Designing a minibinder against a cupin barrel protein

The target is the Cupin 2 conserved barrel domain-containing protein from Bdellovibrionales.

Target sequence: MKITRWTAEIPPSKNILIQLIQAEGLDYSEIEIKSGLKLTNNRTQLREFIQIVSGELIFNLSGTQFALRAGDKLELPPNTLYSYSNLKNESCLFLNSKTI

Starting binder: GITTVRDAIRTTEYPRIFSKDFLRALLAGYARVKRGEISRAEAVRELARRFPENADSIANLLAALPAYDPESVARIERAVQ

Predicted starting complex, target first:
Amino acid sequence: MKITRWTAEIPPSKNILIQLIQAEGLDYSEIEIKSGLKLTNNRTQLREFIQIVSGELIFNLSGTQFALRAGDKLELPPNTLYSYSNLKNESCLFLNSKTI
Amino acid sequence: GITTVRDAIRTTEYPRIFSKDFLRALLAGYARVKRGEISRAEAVRELARRFPENADSIANLLAALPAYDPESVARIERAVQ
């Protein structure tokens, strides 16, 4: 598991995040998690990348809890068990890519 | 179980499709900026002249690459081989 925070001087717009994913040669899905919703005990089949576009998600995996916000990226190895929750009053939008 | 409402959108509309030639030139320009050989503004101007179809993306891409992790940059490098 690896977390990469957004440190660039420009804001992490959806357009630039998609352009970077496309430059890597990856496909992606755009996913919205509405306020108060969560995913529990999901297990990755492939390596996954989660790139937050807007809002915030609280992640739980391996007894560790952390927040991801706009521009933050999470890499999950195959066969990783994780959960997340949107505890904010707004939706979270993220880009999800899978690869071998 | 799963309690998430998901709207997964598989899109075929990409905001921009980058050629391998462009990506190679972008990474080369980025390397020159990192080494201090040219400024980022100079790299933007040179890339925009060579690849006018990508002119409105170049500045943002060069500004974002320093925040990108090394393994992600390596994936771009491999994709353009």

Nothing here is measured; every structure and every effect on binding is a prediction.

1. Scoring the binder replacement p.Ile76Lys suggests far poorer binding to the target. Ile76, in helix 4, rests against the target's Ala23 and Glu24, and the lysine variant cannot be placed reliably. This patch seems to prefer a hydrophobic partner, despite its acidic residue.

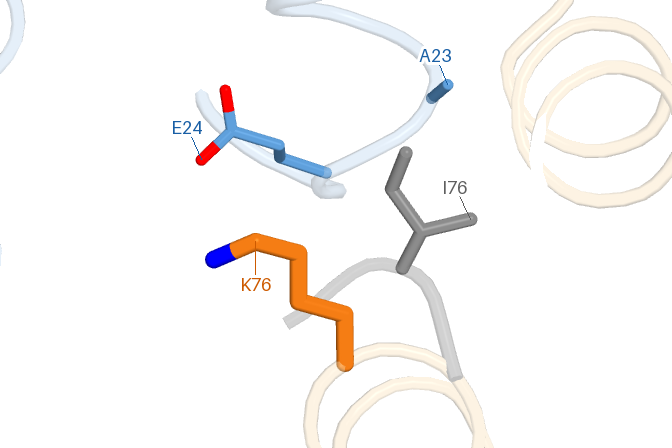
Binder p.Ile76Lys overlaid on the earlier pose by target Ala23 and Glu24, with the old side chain gray, the new one orange and the target's residues blue. Here and below, any dashes link polar atoms that lie close in one sampled model; a bond that most other predictions lack is treated as absent in the text.

2. With p.Ile2Tyr/p.Pro15Trp/p.Arg16Asn, the modelled complex seems far more loosely bound. Beforehand, loop residue Pro15 lies against target Ile18, while binder Ile2 and Arg16 graze target Thr40 and Gln22, respectively. The larger rings may crowd the interface, but no dependable pose emerges, and no single replacement can be blamed.

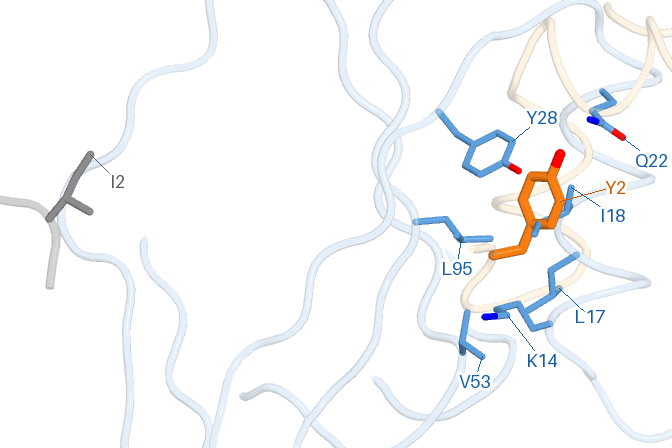
Binder p.Ile2Tyr overlaid on the earlier pose, with target residues including Ile18, Gln22 and Tyr28.

3. All told, the p.Val5Ile/p.Arg40Gly/p.Ile76Arg variant is predicted to bind much more weakly, and its placement is uncertain. Binder Val5 has no lasting contact to lose, but Arg40 in helix 2 gives up a salt bridge to target Glu9, and Ile76 again yields to a charge. Either could matter.

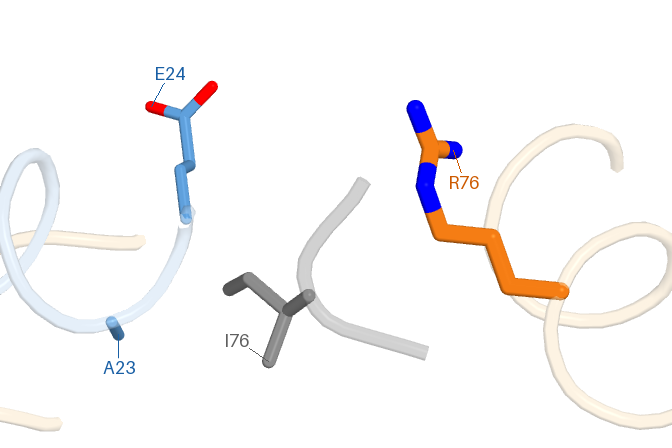
Binder p.Ile76Arg overlaid on the earlier pose by target Ala23 and Glu24.

4. Scoring p.Ala63Val suggests far better binding, making this the current lead. Both side chains reach from helix 3 to target Ile10, but branched valine probably fits that hydrophobic neighbor more fully. Elsewhere, binder Leu61 gains target Leu20 and binder Ser72 hydrogen-bonds to target Glu24, though some nearby packing is lost.

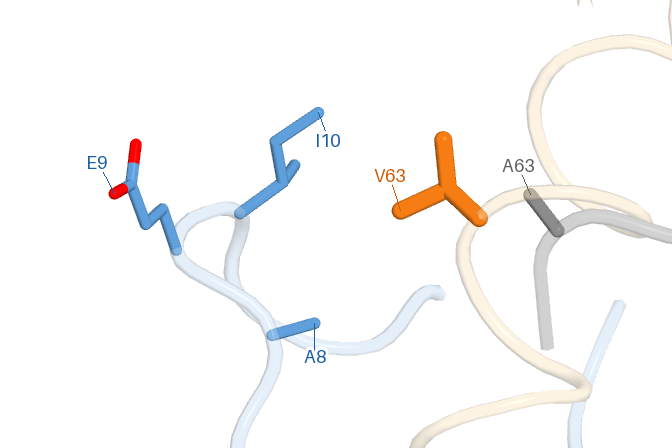
Binder p.Ala63Val with target Ala8, Glu9 and Ile10.

5. With p.Leu23Arg, the computed complex seems much more loosely bound. The binder's Leu23, in helix 1, sits on the target's Ala23. A charged group may be a poor cover for that methyl group, although there is no trustworthy pose to inspect.

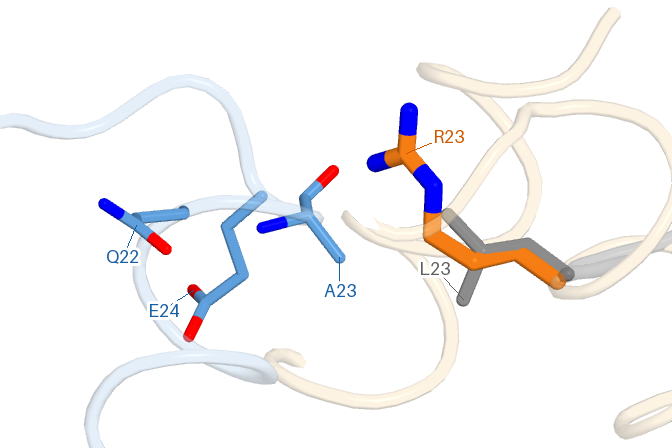
Binder p.Leu23Arg overlaid on the earlier pose by target Gln22, Ala23 and Glu24.

6. All told, the p.Ala8Gly variant is expected to bind far more weakly. This loop position loses its backbone hydrogen bond to target Glu32 and now only skims the surface. The binder shifts, its Arg10 switching backbone partners from target Glu30 to Glu32. Glycine's flexibility may loosen the original pairing.

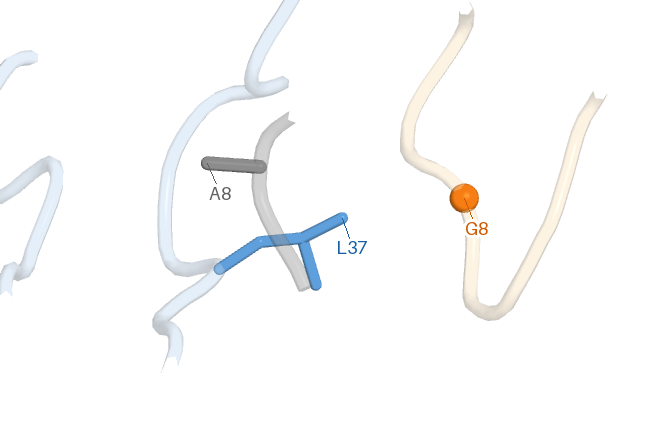
Binder p.Ala8Gly near target Leu37, with the old binder overlaid on the new pose.

7. Scoring p.Pro15His/p.Pro70His suggests better binding, and both join the current lead. Binder Pro15 touches target Asn15, Ile18 and Gln19, whereas His15 holds no lasting contact. Neither does position 70 in helix 4, before or after. Binder Tyr68 picks up target Arg5, but the contacts do not clearly explain the gain.

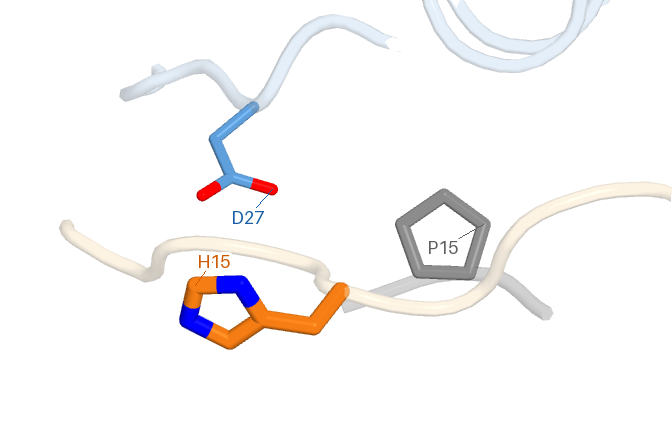
Binder p.Pro15His near target Asp27, with the old binder overlaid on the new pose.

8. With p.Ala8Gly/p.His15Pro/p.Leu23Arg, the modelled complex seems about as tightly bound, so the current lead stands. The pose shifts, binder Arg23 reaches target Gly25 as well as Ala23, and the restored proline's backbone hydrogen-bonds to target Gln22. Losses, including binder Arg40's salt bridge to target Glu9, may offset these gains.

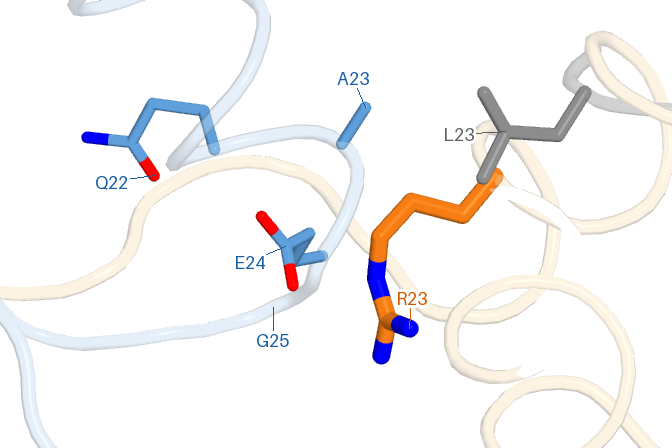
Binder p.Leu23Arg with target Gln22 through Gly25.

9. All told, the p.Arg16Ser/p.Leu23Arg variant is predicted to bind far more weakly. Where binder Arg16 only brushes target Gln22, serine meets target Gly25 and Leu26 and makes a backbone hydrogen bond to Asp27. Binder Arg23 again spans target Ala23 and Gly25. However, the pose shifts and binder Tyr68 leaves target Thr4 and Arg5, perhaps outweighing the new contacts.

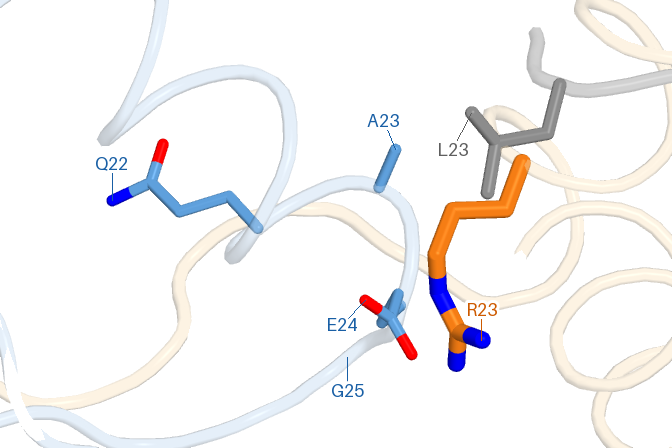
Binder p.Leu23Arg beside target Gln22, Ala23, Glu24 and Gly25.

10. Scoring p.Leu23Arg alone on the current lead suggests far poorer binding. Arginine keeps leucine's contact with target Ala23 and adds a hydrogen bond to its backbone. The cost may lie farther away, where binder Tyr68 loses target Thr4, Arg5 and Leu17.

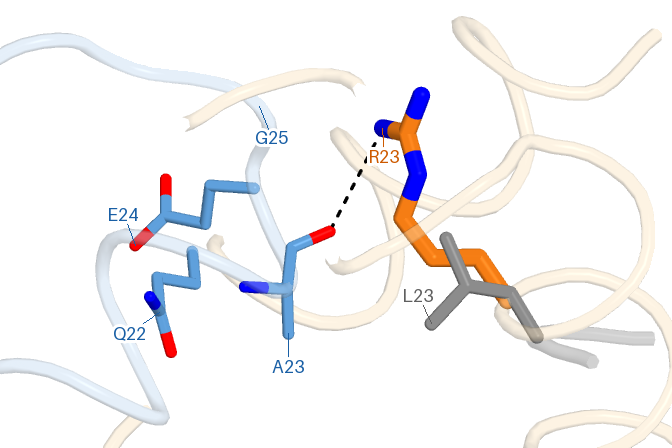
Binder p.Leu23Arg with target Ala23 and its neighbors.

11. With p.Ala8Gly/p.Arg16Ser/p.Leu23Arg, the predicted complex seems more tightly bound, and all three enter the current lead. In the shifted pose, binder Ile9, Arg10 and Thr11 line up with target Ile33, Glu32 and Ile31. Binder Ser16 gains the backbone bond to target Asp27, and binder Arg23 adds target Gly25. Only Gly8, itself hardly in contact, separates this variant from step 9, so its flexibility may ease this arrangement. Since it hurts in step 6, its value appears to depend on its company.

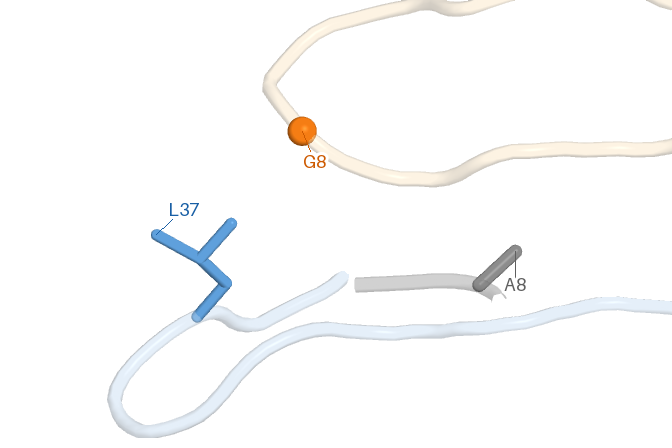
Binder p.Ala8Gly by target Leu37, with the old binder superimposed on the new pose.

12. All told, the p.Arg23Glu variant is expected to bind much more weakly. The side chain stays on target Ala23 but trades target Gly25 for Glu24, where like charges probably repel. Binder Ile17 also loses its backbone hydrogen bond to target Gln22.

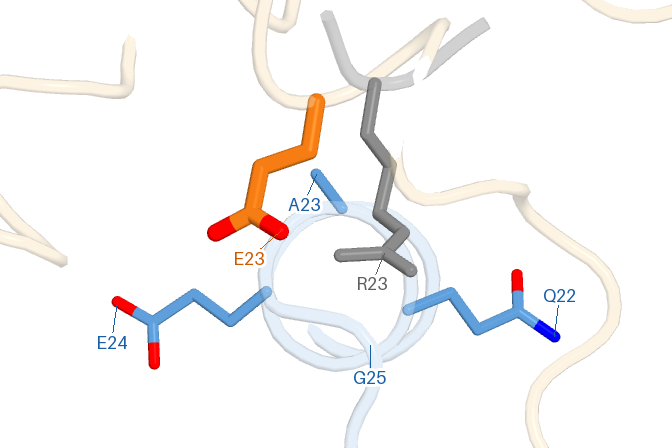
Binder p.Arg23Glu with target Gln22 through Gly25.

13. Scoring p.His15Arg/p.Phe18Tyr/p.Ser57Ala suggests essentially unchanged binding, and the variant is not kept. Binder position 15 swaps a hydrogen bond to target Asp27 for a salt bridge. Tyrosine covers target Gln19, Gln22 and Ala23 just as phenylalanine does, while alanine drops serine's hydrogen bond to Gln19. A flat result can hide opposing effects.

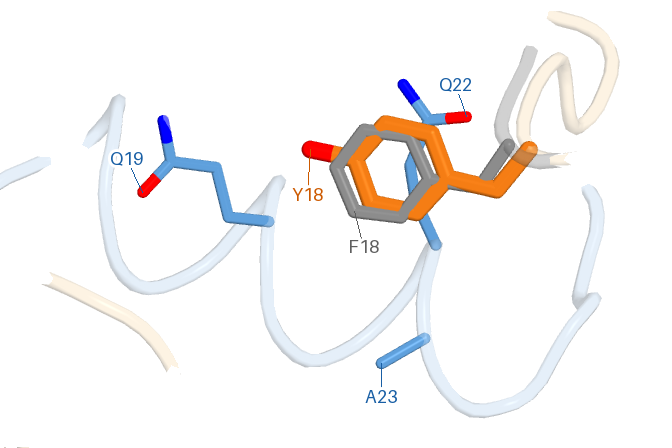
Binder p.Phe18Tyr with target Gln19, Gln22 and Ala23.

14. With p.Ser57Ala alone, the modelled complex seems more tightly bound and becomes the current lead. This helix 3 position still rests on target Gln19, which now hydrogen-bonds to binder Asn60 instead. Removing the hydroxyl may free the glutamine for a better partner. By implication, the other two replacements in step 13 together cancel this benefit.

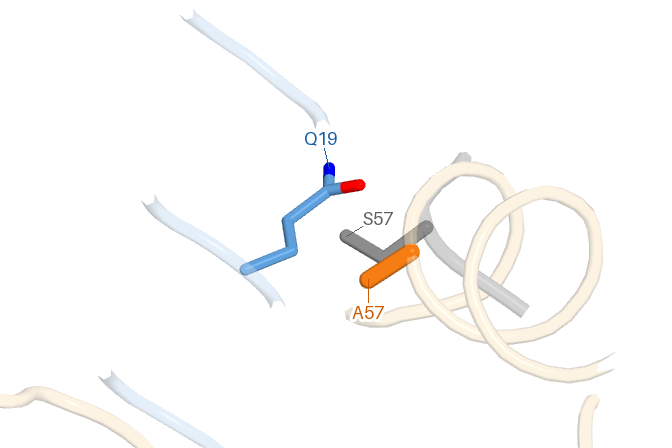
Binder p.Ser57Ala with target Gln19.

15. All told, the p.Arg75Tyr variant is predicted to bind more weakly. Arg75, in helix 4, forms salt bridges with target Glu24 and Glu75. Tyrosine still lies on target Phe49 and hydrogen-bonds to Glu75, but a neutral ring apparently cannot replace the charge pairing, even though it avoids a like charge beside target Lys73.

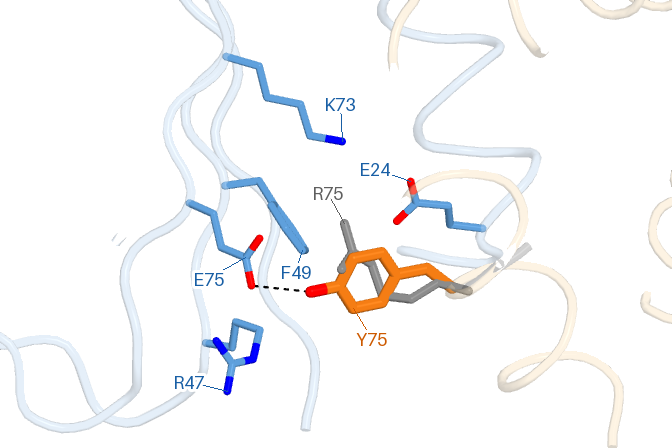
Binder p.Arg75Tyr with target Glu24, Arg47, Phe49, Lys73 and Glu75.

16. Scoring p.Gly8Glu/p.Arg10Ala/p.Leu65His suggests far poorer binding, with no reliable pose. In the current lead, Gly8 skims the target, Arg10 pairs backbones with target Glu32, and Leu65 grazes target Leu20. Less loop flexibility, a weaker strand or a polar group in helix 3 could each contribute.

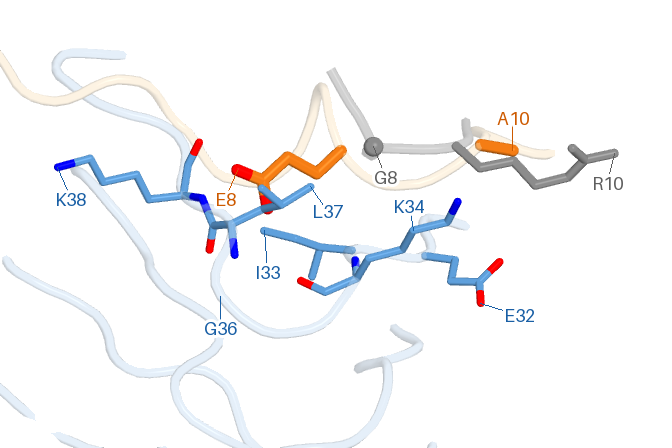
Binder p.Gly8Glu/p.Arg10Ala overlaid on the earlier pose, with target residues including Glu32, Ile33, Lys34 and Leu37.

The best design overall comes from step 14 and is predicted to bind far better than the start, with a confidently modelled interface. It carries p.Ala8Gly/p.Pro15His/p.Arg16Ser/p.Leu23Arg/p.Ser57Ala/p.Ala63Val/p.Pro70His.

Final binder: GITTVRDGIRTTEYHSIFSKDFRRALLAGYARVKRGEISRAEAVRELARRFPENADAIANLLVALPAYDHESVARIERAVQ

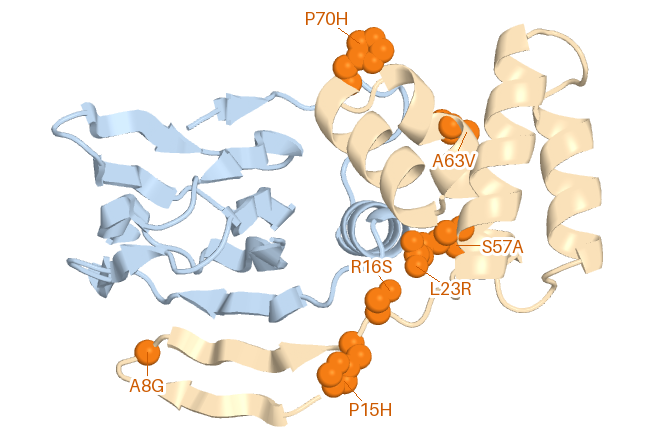
The final complex, with the target pale blue, the binder pale orange and side chains that differ from the start as orange spheres.

What does this target want from a binder? The predictions favor nonpolar side chains at three helical positions: valine at 63 against target Ile10, isoleucine at 76 against target Ala23 and Glu24, and a small alanine at 57 against target Gln19. Binder Leu61, Ala64 and Tyr68 cover target Leu20, though none is varied here. Complementary charges complete this face, with binder Arg75 meeting target Glu24 and Glu75, and binder Asp69 meeting target Lys2 and Lys73.

The predictions also favor a binder strand whose Arg10, Thr12 and Tyr14 pair backbones with target Glu32, Glu30 and Tyr28, accompanied by binder Gly8, Ser16 and Arg23 as a set. They disfavor introducing Gly8 or Arg23 alone, putting glutamate at binder position 23 or a positive charge at 76, and trading the charge at 75 for tyrosine.